The target is bacterial single-stranded DNA-binding protein.

Target sequence: MARGYNKVILLGNLARDPELSYTPSGQAVAKFTIAVNRSYTNRDGALVDEVDFIPIVVWGKQAENCSQYLTKGRAVLVEGRLRVRSYETQDGQRRRAFEVVALRVQFLGGTPRMEEEDIPSLRDEEDFPPFDEEEDEIPF

Starting nanobody, numbered sequentially rather than by an antibody scheme: QLQLVESGGGLVQAGGSLRLSCTASGSVSWMGWFRQGPGKEREFVAVIFWKTGKTYYVDSVKGRFTISRDNAKNTLYLQMNSLKSEDTAVYYCAAFRDSESSEAYWGKGTRVTVSS

All structures and binding changes here come from a prediction model's assessment of each interface, not from measurement.

## Variant 1

With the starting nanobody as the template, what does V47->I/K54->V do?

It is predicted to weaken binding. In the template, V47 rests against target Y22, while K54, in the CDR2 loop, lies against target Q68 and hydrogen-bonds to the backbone of S67 and L70. Valine's side chain cannot make those bonds, and isoleucine may crowd Y22. The variant has no reliable bound position, so both explanations are inferences.

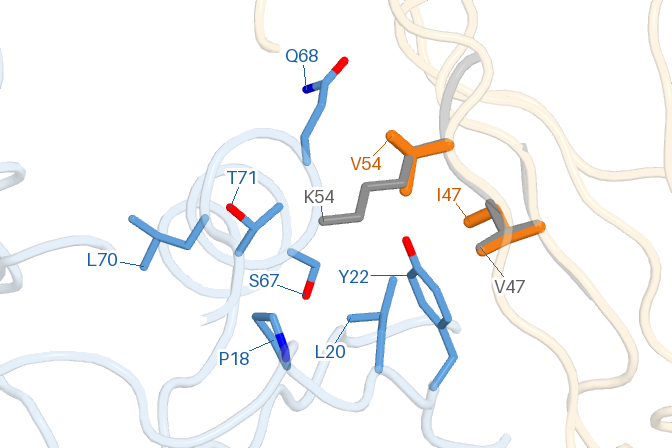
K54->V/V47->I overlaid on the template's pose near target Y22, S67 and L70, with old side chains gray, new ones orange and target residues blue. The close-ups each come from a single predicted structure, whose polar contacts are dashed; the description keeps to bonds found in a majority of the models.

## Variant 2

How does K51->V/K54->I compare with the template?

It is a poorer predicted binder, and its placement is uncertain. Binder K51 only grazes target Q68 and Y69, so losing the hydrogen-bonding amine of K54 seems the likelier cost, although the two effects cannot be separated.

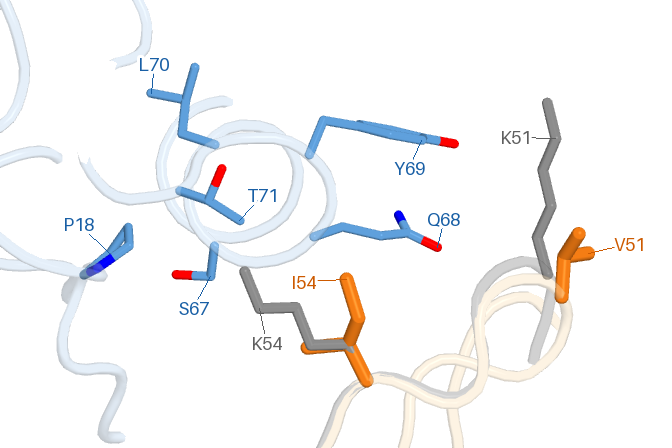
K54->I/K51->V overlaid on the template's pose, beside target S67, Q68, Y69 and L70.

## Variant 3

What follows from W30->Y/Y56->L?

The pair is predicted to be harmful, leaving no dependable pose. Binder W30, in CDR1, touches target Y22 and hydrogen-bonds to E64. Binder Y56 covers target E19, L20 and S67 and bonds to the S67 backbone. Each ring thus spans a target strand and helix, which the smaller replacements may fail to do.

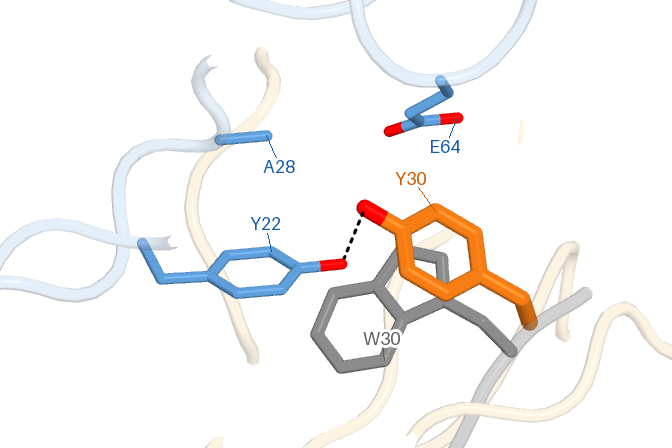
W30->Y with target Y22, A28 and E64.

## Variant 4

Does F49->K/T52->V/F96->S help or hurt?

It comes out behind in the prediction and cannot be placed reliably. In the template, F49 nestles against target L20, E64 and Q68, T52 meets Y69, and F96 brushes K61 and E64. Trading a ring for a charge beside nonpolar L20 is one plausible cause.

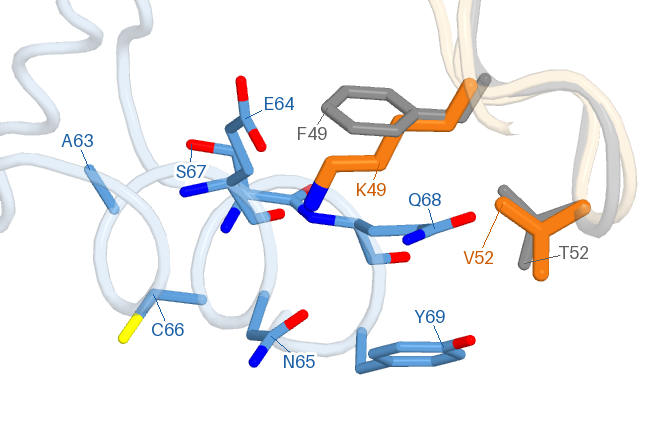
F49->K/T52->V on the template's pose, near target E64, Q68 and Y69.

## Variant 5

How does W30->L/K51->S/K54->Y fare?

Predicted binding weakens, and the pose is unresolved. Leucine cannot reproduce the hydrogen bond from W30 to target E64, and a rigid tyrosine may miss the backbone that flexible K54 reaches. Binder K51 has little contact to lose.

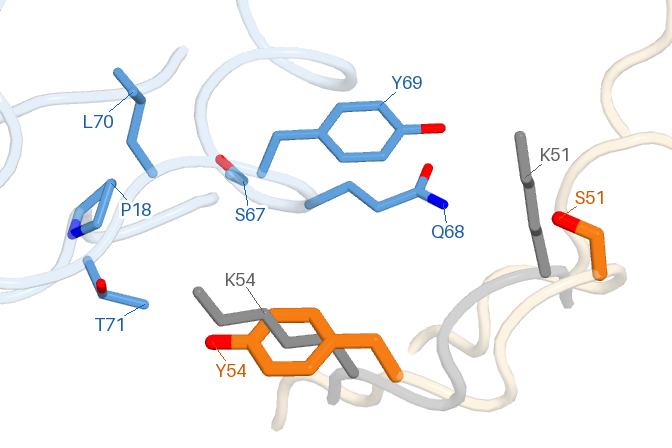
K54->Y/K51->S with target S67, Q68, Y69 and L70.

## Variant 6

What is the effect of F49->Q/K54->L/Y56->F?

The result is a poorer predicted binder with no settled position. Losing the lysine amine and tyrosine hydroxyl removes both groups that bond to the backbone of target S67. Glutamine also offers target L20 less nonpolar surface. Any of these could contribute.

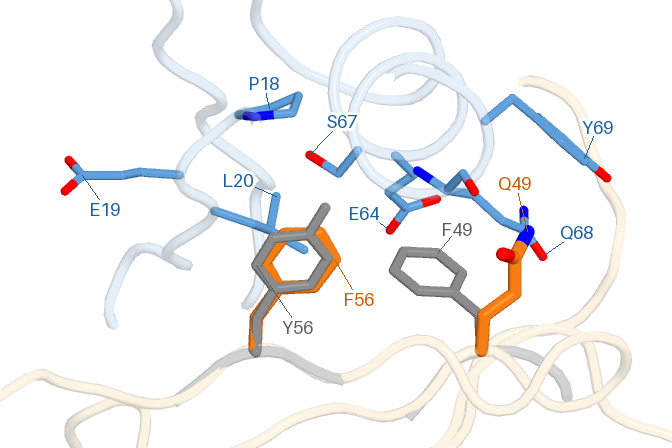
Y56->F/F49->Q on the template's pose, near target E19, L20, S67 and Q68.

## Variant 7

Where does Y56->N/F96->W/D98->G rank?

It falls behind the template in the prediction, without a trustworthy pose. In the template's CDR3, F96 makes only glancing contact and D98 nothing steady. Suspicion therefore falls on position 56, where asparagine is probably too short to cover target E19, L20 and S67.

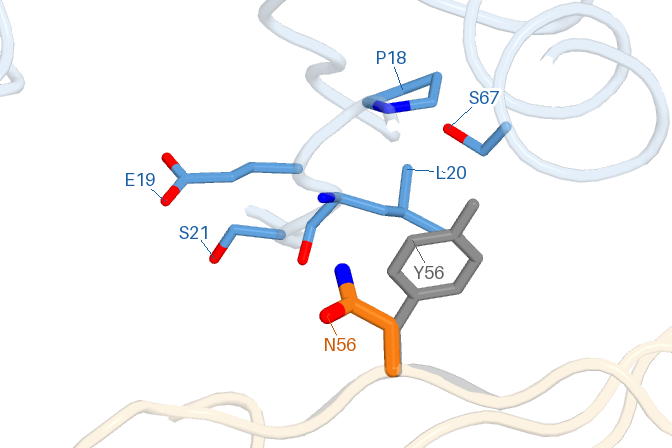
Y56->N on the template's pose, near target E19, L20 and S67.

## Variant 8

What happens with K54->N alone?

This replacement is predicted to be harmful, and by itself makes the pose uncertain. Asparagine can donate hydrogen bonds but is shorter than lysine and uncharged. The backbone of target S67 and L70, at a helix end, may therefore call for reach or positive charge as well as polarity.

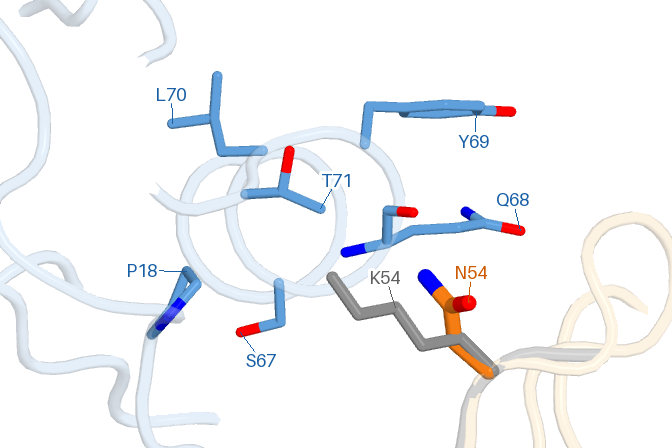
K54->N on the template's pose, beside target S67, Q68 and L70.

## Variant 9

How does K54->L/Y56->L/S102->Y affect binding?

It is predicted to weaken it, and no clear binding mode emerges. The leucines retain nonpolar surface but cannot replace the side-chain bonds to the backbone of target S67 and L70. Binder S102 only skims target Q27, so the effect of tyrosine there is unclear.

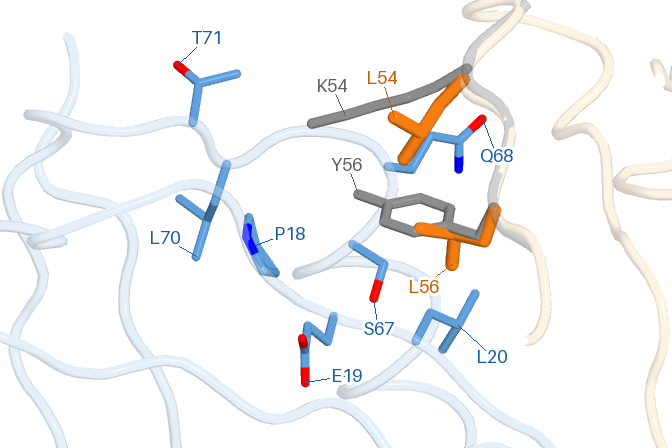
Y56->L/K54->L on the template's pose, near target L20, S67 and L70.

## Variant 10

What does V47->Y/F49->L/D98->R yield?

It yields a poorer predicted binder whose placement is doubtful. Tyrosine may be too bulky where V47 meets target Y22, and leucine lacks the flat face that F49 presents to target L20, E64 and Q68. Binder D98 has no lasting contact to explain an effect.

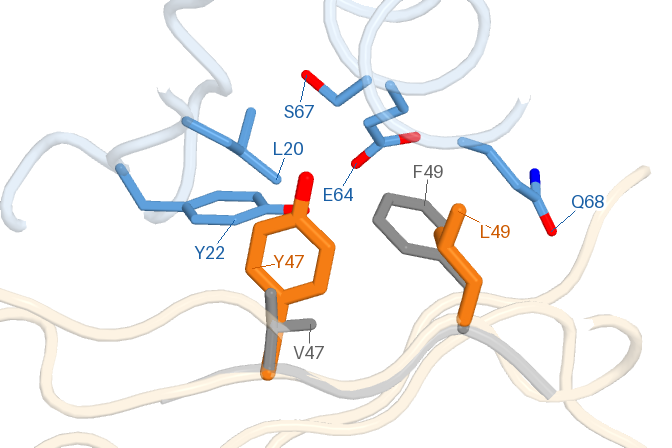
F49->L/V47->Y on the template's pose, near target L20, Y22, E64 and Q68.

## Variant 11

Does F49->T/K54->L come out ahead or behind?

It comes out behind in the prediction, with no reliable pose, so the starting nanobody remains the template. Small threonine probably leaves a gap beside target L20 and Q68, while leucine gives up the backbone bonds made by K54.

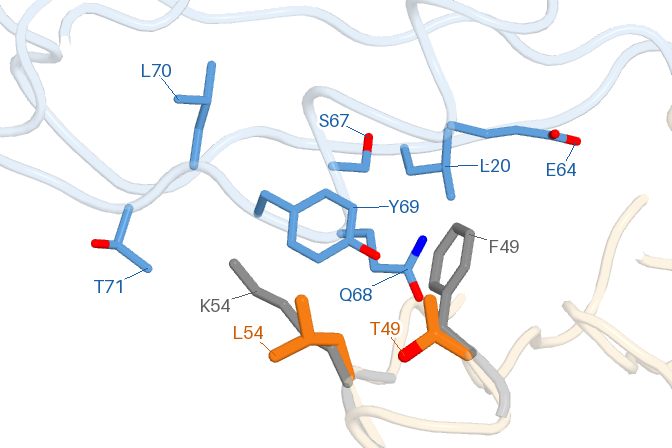
F49->T/K54->L on the template's pose, near target L20, S67, Q68 and L70.

## Variant 12

How does K51->Q/R97->G fare?

It is a better predicted binder and becomes the template. Q51 drops the faint contact with target Q68 and Y69, and position 97 has no steady partner before or after. Elsewhere, binder T52 gains a hydrogen bond to target Q68, and binder F34 loses touch with target G26. Glycine might let CDR3 settle differently, but direct contacts do not explain the gain.

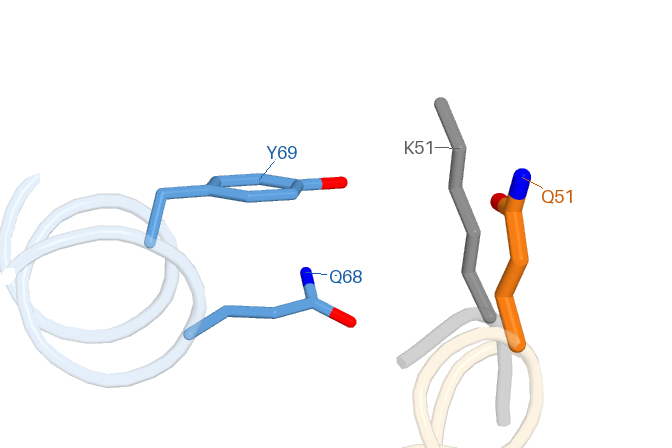
K51->Q with target Q68 and Y69.

## Variant 13

What does F49->Y do to this template?

It is predicted to strengthen binding and is carried forward. Y49 stays against target Q68 and now hydrogen-bonds to it, but leaves L20 and E64. Binder W30 shifts onto target L20 and Q68, losing its Y22 contact and E64 bond. Binder F96 picks up Y22, and T52 loses its bond to Q68. The added hydroxyl seems to suit the Q68 amide, though the wider rearrangement may matter too.

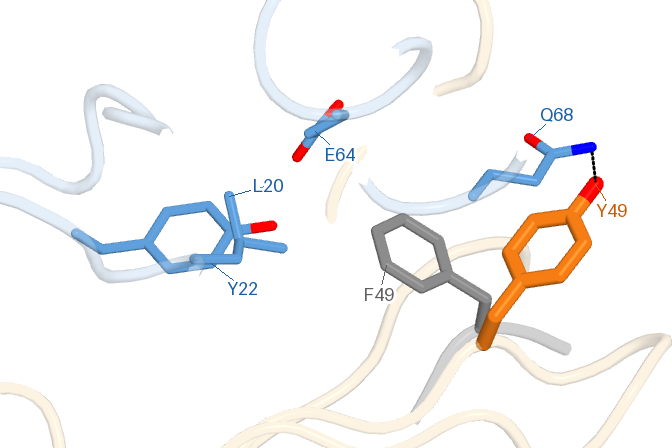
F49->Y with target L20, Y22, E64 and Q68.

## Variant 14

How does Y49->F/Q51->K/F96->K compare?

It comes out ahead in the prediction and becomes the template. Where F96 leans on target Y22 and G26, K96 lies along target E64 and forms a salt bridge with it.

The other two replacements restore starting residues: F49 again meets target L20, E64 and Q68, and K51 grazes Y69. Binder W30 leaves L20 and Q68 to recover Y22 and its E64 bond, F34 regains G26, and K54 loses its bond to L70. Charge pairing with E64 is a likely source of the gain, although three residues change together.

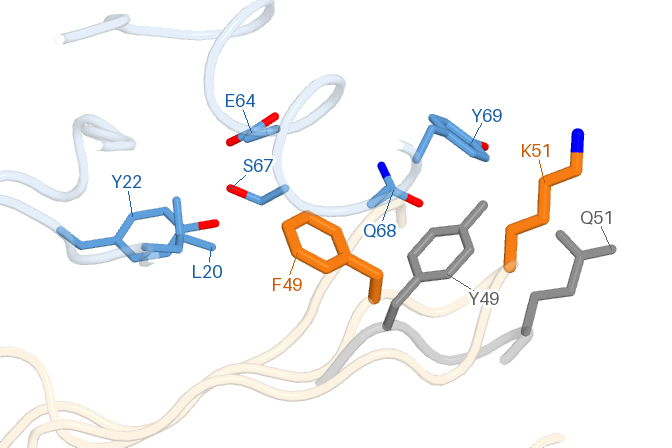
Y49->F/Q51->K with target L20, E64, Q68 and Y69.

## Variant 15

What is the effect of V47->Y/F49->T/S102->A?

It gives a far poorer predicted binder that cannot be positioned with confidence, so the template stands. Binder S102 has no stable contact, which points toward crowding of target Y22 by Y47, loss of the F49 ring against target L20, E64 and Q68, or both.

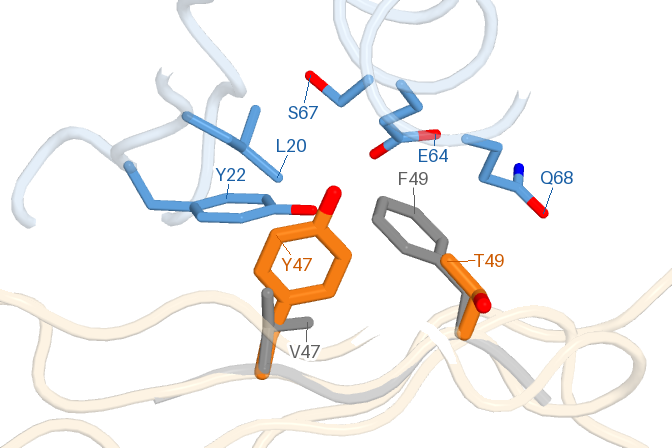
V47->Y/F49->T on the template's pose, near target L20, Y22, E64 and Q68.

## What the predictions favor

Variant 14 ranks highest and is a far better predicted binder than the start, from which it differs only by F96->K/R97->G.

Its sequence: QLQLVESGGGLVQAGGSLRLSCTASGSVSWMGWFRQGPGKEREFVAVIFWKTGKTYYVDSVKGRFTISRDNAKNTLYLQMNSLKSEDTAVYYCAAKGDSESSEAYWGKGTRVTVSS

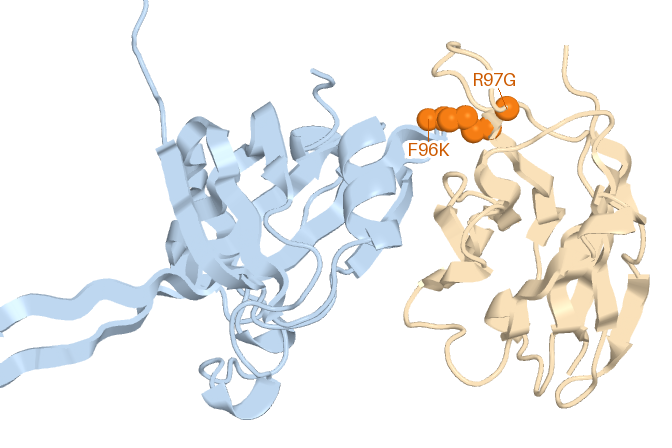
The final complex, with the target pale blue, the binder pale orange and the changes F96->K/R97->G marked by orange spheres.

The predictions favor aromatic side chains across the target's E19 to Y22 strand and its E64 to Y69 helix. Binder W30 and Y56 combine broad rings with hydrogen bonds to target E64 and the S67 backbone, respectively. Position 49 suits phenylalanine or tyrosine. Framework residues F34, F44 and compact V47 gather around target Y22.

Polar groups complete the interface. Binder K96 pairs with target E64, T52 bonds to Q68, and R42 bonds to the P24 backbone. Lysine is preferred at 54, although in the final model it only rests against target Q68, so its early backbone bonds may not be the whole reason. Glycine at 97 accompanies the gains without being tested alone.

The predictions disfavor uncharged replacements for K54, a conclusion isolated only for asparagine. On the evidence of combined replacements, they also argue against nonaromatic residues at 49, extra bulk at 47, and giving up W30 or Y56.